Designing a nanobody against ribosomal protein eL18

Our story begins with a glutamate, sitting on a strand among other acidic side chains and close to a valine. It belongs to our target, eL18, a protein of the large ribosomal subunit.

The target sequence was: MSKSNPRLSSLIADLKSAARQSGGNVWGDVADRLEKPRRTHAEVNLGRIERYAREDETVVVPGKVLGSGVLQKDVTVAAVDFSSSAETKIEQVGETVSLEQAVQNNPDGSNVRVIR

The starting nanobody was: QVQLVETGGGLVQPGGSLRLSCTASGFSSLAGRMHWVRQAPGKGLEWLSGIRQKDLLSFYADSVKGRFTISRDNAKNTLYLQMNSLQPDDTAVYFCAKLYKLGGVYSLKYWGQGTQVTVSS

The predicted pose of the binder on its target:
Amino acid sequence: MSKSNPRLSSLIADLKSAARQSGGNVWGDVADRLEKPRRTHAEVNLGRIERYAREDETVVVPGKVLGSGVLQKDVTVAAVDFSSSAETKIEQVGETVSLEQAVQNNPDGSNVRVIR
Amino acid sequence: QVQLVETGGGLVQPGGSLRLSCTASGFSSLAGRMHWVRQAPGKGLEWLSGIRQKDLLSFYADSVKGRFTISRDNAKNTLYLQMNSLQPDDTAVYFCAKLYKLGGVYSLKYWGQGTQVTVSS
Repeated sequence: MSKSNPRLSSLIADLKSAARQSGGNVWGDVADRLEKPRRTHAEVNLGRIERYAREDETVVVPGKVLGSGVLQKDVTVAAVDFSSSAETKIEQVGETVSLEQAVQNNPDGSNVRVIR
Repeated sequence: QVQLVETGGGLVQPGGSLRLSCTASGFSSLAGRMHWVRQAPGKGLEWLSGIRQKDLLSFYADSVKGRFTISRDNAKNTLYLQMNSLQPDDTAVYFCAKLYKLGGVYSLKYWGQGTQVTVSS
């Protein structure tokens, strides 16, 4: 039925608000994905981010980032969660940020690429 | 929780130099890319410099390039900013910070209390 995770519920509300108020359609798409059961949320390894990311864009993962593979691109990655190894590897070349911070600080969704 | 502490500020005459230091406490470290920013009275934050952890590659704003030098000692978990040829326009509170870049704009992730630098005759 509904998710019982208060953090996730608040995040989804923030994403929908940004989509309505600031025209950030990408945040609406991310919210829709996060409303689905957790087992369907993204689980994305660094190798996939390396393949599809562009350095002038912010990578958004509607789920968790995992530490397999190599990341050499200097990108900001926003996600619901990161494994410890993923966070360490990303921070060596780029930056990690929570999805809460990403939507708060970029509500119109400029220069965002969703990787799922 | 990350706690960053800046030291080394003070009053200096124009043309003078100061060296700022930044340390992190607890399990938190100066992990990844770290930065120095400043805020002059009545003004917004100005990004000054950044340095990567693994290869120590350094980046500078045009306003300080050639005068300021960022460095770090990963073994001591310490970040430094050497500031030379200081001028009154350099008067500000200086922060070490962990940043992230969203939509081409830097935002603060963590920062310290700051250290005051005053350049005056």

Numbering runs sequentially along each chain, without an antibody scheme. Every structure and binding outcome here was computed, and none was measured.

That glutamate was the target's E95. Initially, binder Y100 in CDR3 lay against it, while binder R33 in CDR1 paired with target D74, and binder K98 and K109 with target E91. Each mutant was made from the best design so far, the baseline, and compared with it.

We start with G32E and L99D, at binder residues that grazed target E91 and E95, respectively. With these introduced, the predicted verdict was impaired binding. No reliable pose emerged, but placing acids beside acids plausibly caused repulsion.

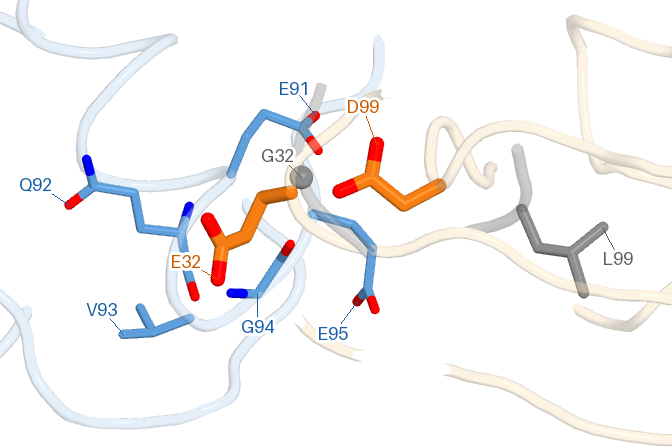
L99D and G32E overlaid on the baseline pose near target E91 and E95, with old side chains gray, new ones orange and target residues blue. The close-ups each come from a single predicted structure, whose polar contacts are dashed; a bond that most other predictions lack is treated as absent in the text.

Next came R33P and S107E. The arginine had formed a salt bridge with target D74, and the serine had brushed target N105. In this mutant, the modelled hold was weaker. Its placement was uncertain; the lost charge, a constrained backbone or the added acid could each have contributed.

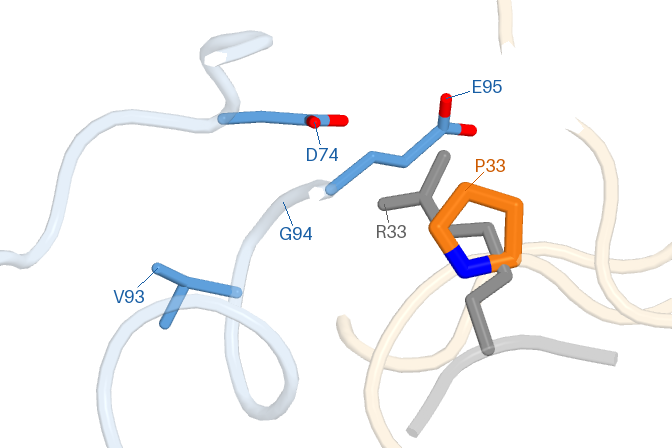
R33P near target D74 and E95.

R33P, removing the same bridge, was then paired with Y100R. The tyrosine had rested on target E95, V97 and Q101 and hydrogen-bonded to N105. With both included, the binder was predicted to underperform the baseline. There was no dependable structure, and blame could not be divided.

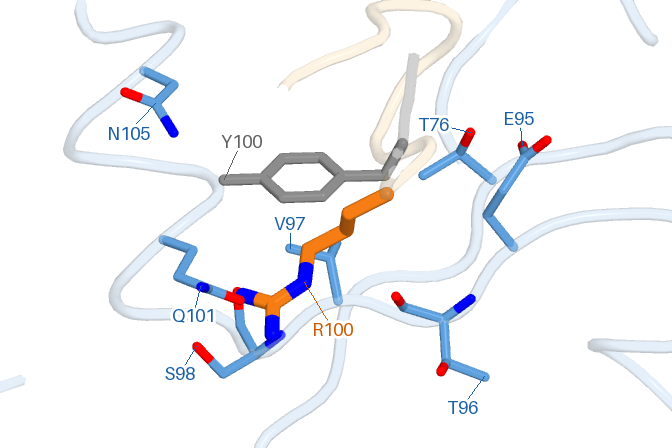
Y100R overlaid on the baseline pose near target E95, V97 and N105.

R33K and S107F again changed the binder's partners for target D74 and N105. This mutant was expected to bind more tightly, and both mutations entered the baseline. The lysine bridged to target E95 as well as D74, and the phenylalanine lay against N105. Sharing a charge between acids may have helped, as may covering more surface with a ring.

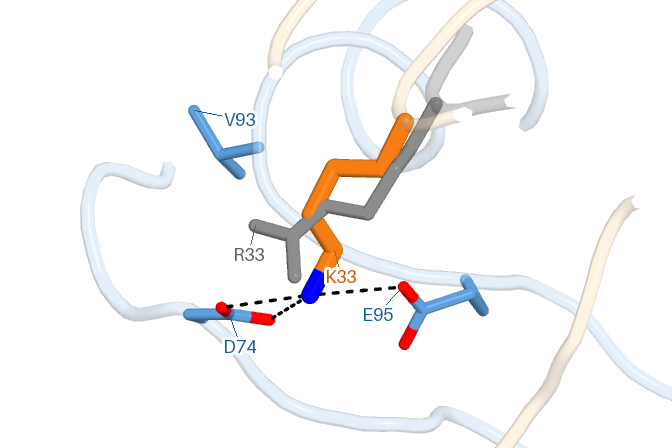
R33K near target D74, V93 and E95.

Then came K33R, Y100G and G103R. The lysine had bridged target D74 and E95, the tyrosine had engaged E95, V97 and N105, and the glycine had skimmed T58, N106, S110 and N111. Predicted binding deteriorated sharply, with no trustworthy pose. Arginine had already served at binder position 33, so I suspect the missing ring or crowding at 103.

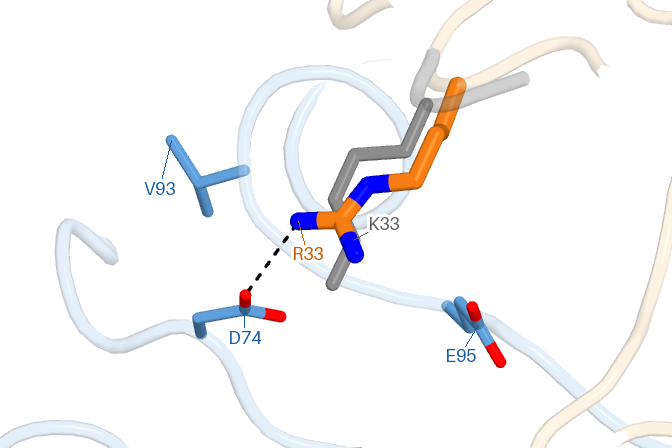
K33R near target D74, V93 and E95.

Now consider L56N and K101R. The CDR2 leucine had no lasting target contact, and the lysine had a backbone hydrogen bond to target T76. With these introduced, the computed verdict was improvement, and both were carried forward. The asparagine found no regular partner and the arginine kept the backbone bond, so the contacts did not explain the gain.

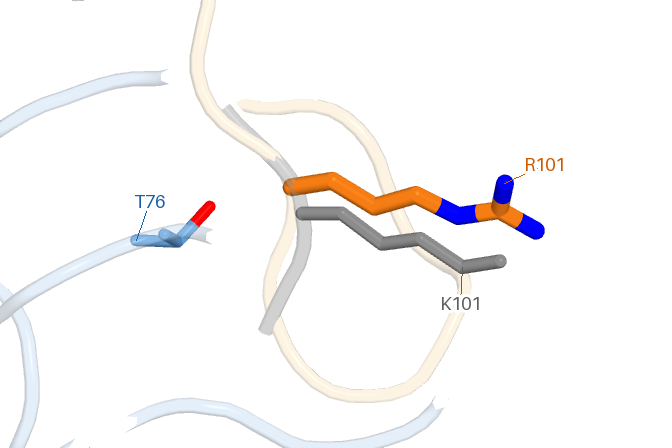
K101R beside target T76.

K98R, Y100L and G104Y followed. The lysine had paired with target E91, the tyrosine had engaged target E95, V97 and N105, and the glycine had no consistent partner. In this mutant, the modelled hold was stronger, and it became the baseline.

Binder R98 now bridged target E91 and E95, leaned on E95, and hydrogen-bonded to the backbones of E91 and G94, a network suited to arginine's broad, donor-rich tip. Binder L100 gave up the hydrogen bond but nestled against target T76, E95 and V97, while binder Y104 covered target S110 and N111. Elsewhere, binder R101 and K109 gained salt bridges to target D56 and E95, respectively, and binder G103 gained a backbone bond to target T58. Binder K33 lost its bridge to target E95, and binder L102 left target T58. The loop seemingly settled better as a whole, and no single mutation could take the credit.

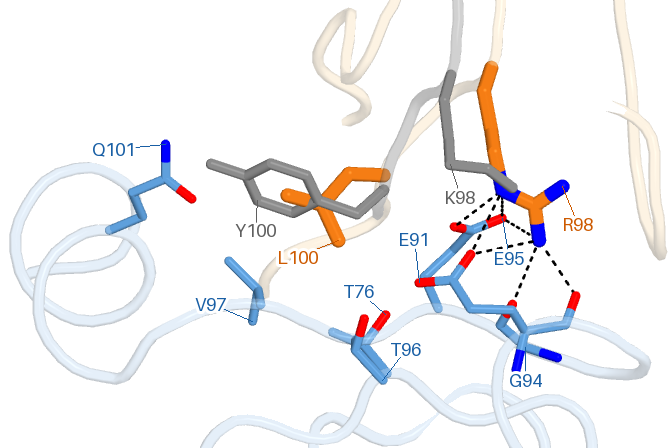
Y100L and K98R near target T76, E91, E95 and V97.

Next were L100Y, R101A and G103Q. The leucine had touched target T76, E95 and V97, the arginine D56 and T76, and the glycine T58. With these included, the binder was predicted to fall far below the baseline. No pose was convincing. Tyrosine had fitted earlier, which cast more suspicion on the lost charge or the enlarged glycine.

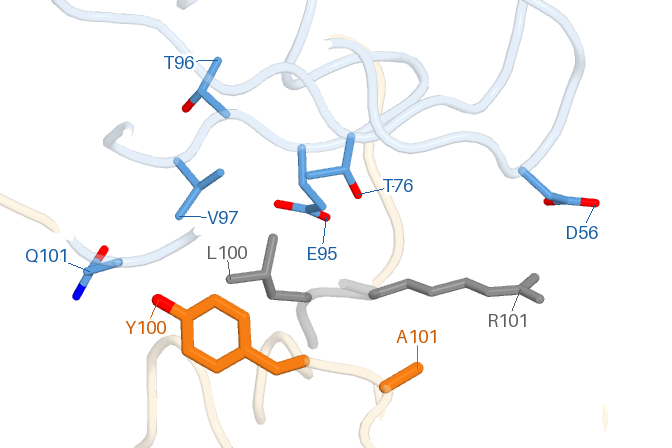
L100Y and R101A overlaid on the baseline pose near target D56, T76 and V97.

R101Y and L102R replaced the arginine bridging target D56 and the leucine resting on target A102. This mutant was expected to bind much less tightly. It could not be placed reliably, but shifting the charge along the loop may have sacrificed both a salt bridge and a nonpolar contact.

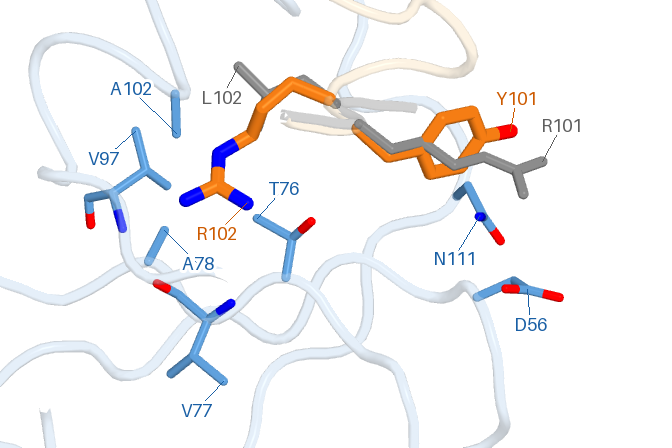
L102R and R101Y overlaid on the baseline pose near target D56 and A102.

K33H and K109Y changed two lysines. The first had paired with target D74; the second had bridged target E91 and E95 and hydrogen-bonded to T96. Here, computed binding deteriorated greatly. The histidine still lay against D74, with a hydrogen bond replacing the salt bridge, while the tyrosine scarcely reached T96. Binder R101 gained a bridge to target D74, and binder L100 lost target T76. That new bridge apparently could not replace what the lysines had supplied.

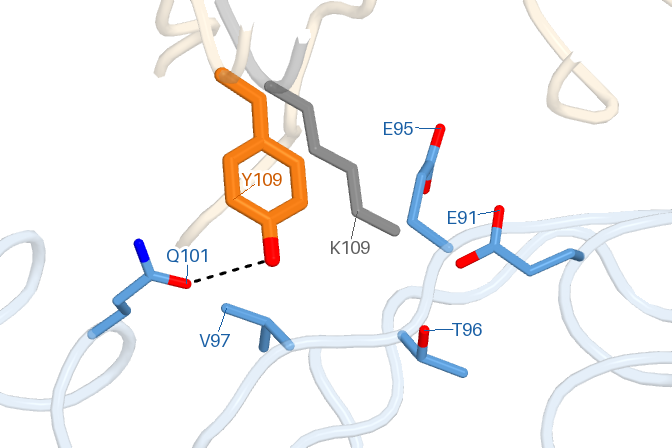
K109Y near target E91, E95 and T96.

R101N and Y104T altered the arginine at target D56 and T76 and the ring over target S110 and N111. With these introduced, the predicted verdict was severe impairment. The geometry remained unresolved, though shorter, neutral side chains would plausibly surrender both charge pairing and coverage.

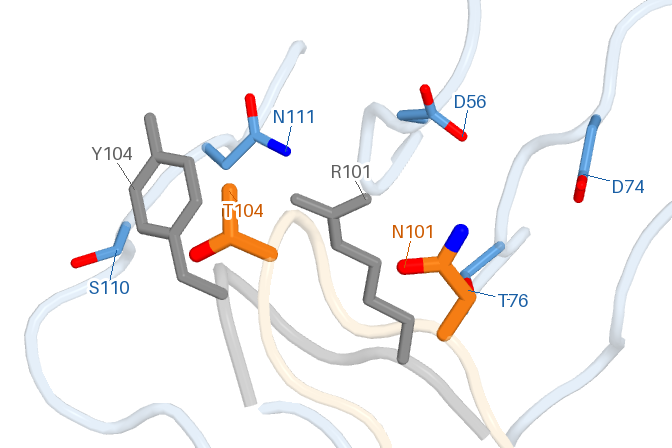
R101N and Y104T overlaid on the baseline pose near target D56, S110 and N111.

K33P and R101K changed the salt-bridge partners of target D74 and D56. In this mutant, the modelled hold was weaker. The proline sat against target V93, the lysine kept only the backbone bond to target T76, and binder R98 stopped leaning on target E95. Both bridges were gone, suggesting that lysine reached D56 less readily than arginine did.

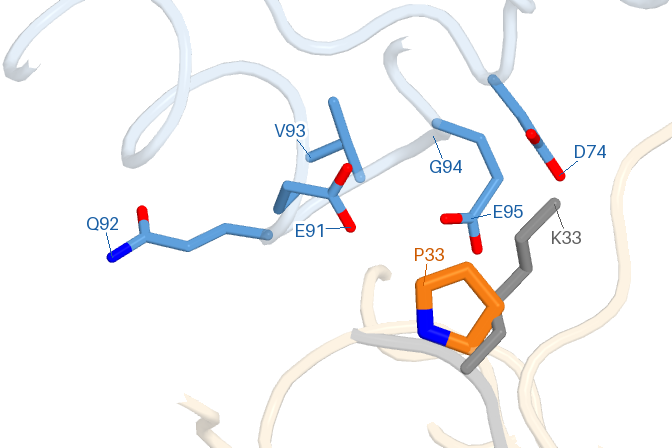
K33P near target D74 and V93.

Then we had G32P, R98P and G103N. Binder G32 had grazed target E91 and Q92, the arginine had gripped target E91, G94 and E95, and binder G103 had bonded to target T58. With these included, the binder was predicted to trail the baseline badly. No credible pose appeared. Proline could not supply arginine's network, and replacing the glycines may have strained the loops.

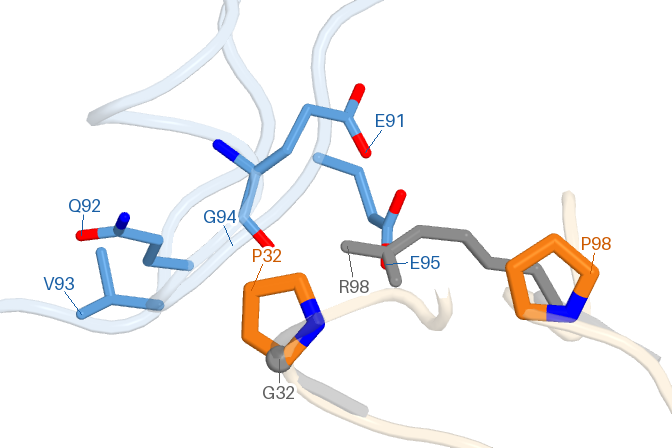
R98P and G32P overlaid on the baseline pose near target E91, G94 and E95.

G32T, K33E and G103D changed those same glycines, along with the lysine on target D74. This mutant was expected to bind far less tightly. Without a dependable structure, my best guess is that the reversed charge repelled D74, although the other mutations may also have mattered.

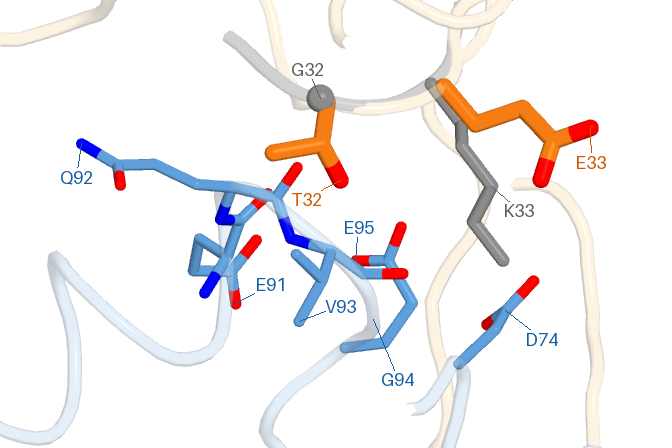
K33E and G32T overlaid on the baseline pose near target D74 and E91.

R101E, L102I and K109I came next. The arginine had bridged target D56, the leucine had touched target A102, and the lysine had held target E91, E95 and T96. Predicted binding deteriorated steeply, leaving the pose uncertain. Removing positive charges and adding a negative one probably suited this acidic surface poorly.

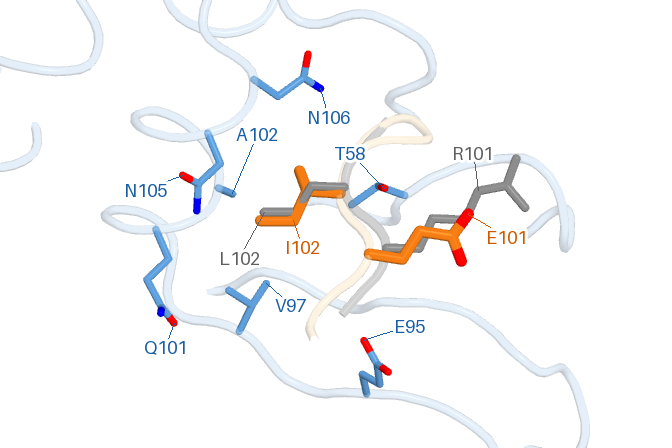
L102I and R101E, shown with target T58, V97 and A102.

L100M and R101Y replaced the leucine on target T76, E95 and V97 and the arginine paired with target D56. With these introduced, the computed verdict was major impairment. The pose shifted, and the methionine touched only E95 and V97. The tyrosine kept the backbone bond to T76 and lay against D56 without a salt bridge. Binder R98 lost target E95, and binder G103 lost its bond to target T58, so local changes seemingly unsettled the wider loop.

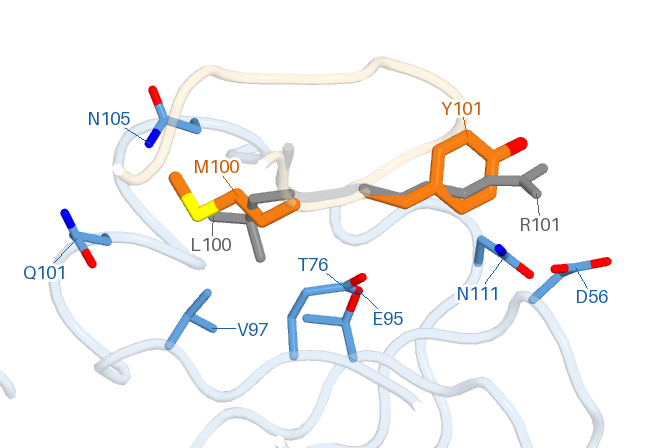
R101Y and L100M near target D56, T76, E95 and V97.

K33M and G103S changed the lysine bridging target D74 and the glycine bonded to target T58. In this mutant, the modelled hold was much weaker, with no reliable placement. Methionine offered similar length without charge, and even serine might have crowded the glycine's spot; either could account for the loss.

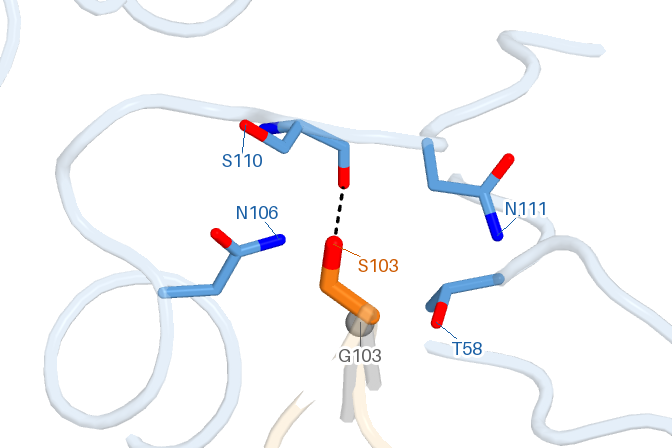
G103S near target T58, N106, S110 and N111.

R98K and L100R altered the arginine spanning target E91, G94 and E95 and the leucine over target T76, E95 and V97. With both included, the binder was predicted to underperform the baseline by a wide margin. No pose was secure. Lysine had served at binder position 98 before, so the likelier problem was a charge beside nonpolar target V97.

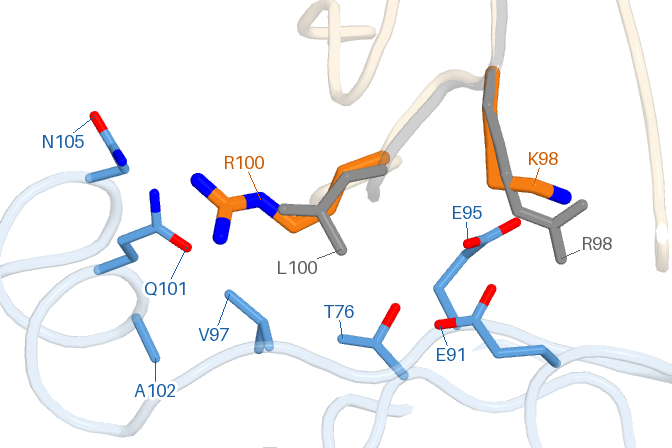
R98K and L100R overlaid on the baseline pose near target E91, E95 and V97.

The best design overall was therefore the seventh mutant, carrying R33K, L56N, K98R, Y100L, K101R, G104Y and S107F. It was predicted to bind far better than the start, and its interface was modelled with confidence.

Its sequence was: QVQLVETGGGLVQPGGSLRLSCTASGFSSLAGKMHWVRQAPGKGLEWLSGIRQKDNLSFYADSVKGRFTISRDNAKNTLYLQMNSLQPDDTAVYFCARLLRLGYVYFLKYWGQGTQVTVSS

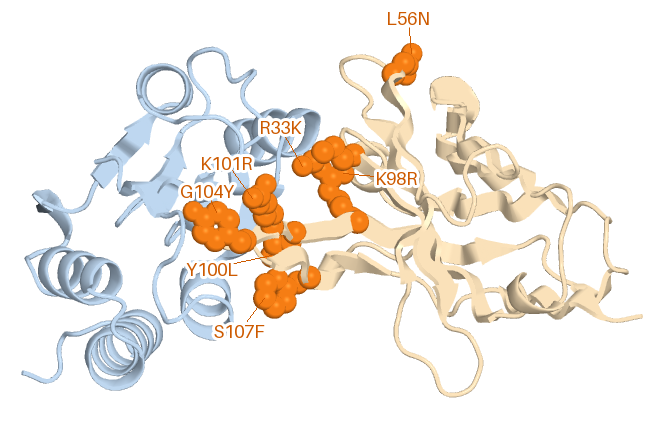
The final complex, with the target pale blue, the binder pale orange and side chains differing from the start as orange spheres.

So what did this target want? The predictions favored positive side chains facing its acids: binder K33 at target D74, binder R98 and K109 at target E91 and E95, and binder R101 at target D56. Alongside these, they favored uncharged packing, with binder L100 over target T76, E95 and V97, binder L102 on target A102, and the binder's aromatic Y104 and F107 covering target S110, N111 and N105. Backbone hydrogen bonds completed the interface, joining binder R101, G103 and K54 to target T76, T58 and Q72, respectively.

Because mutations always came in groups, each preference remained an inference. With that caution, the predictions argued against adding acids at the interface, removing those positive charges, putting proline at binder position 33 or 98, enlarging binder G103, or placing arginine at binder position 100. Even on this acidic site, they favored positive charge only where it fitted.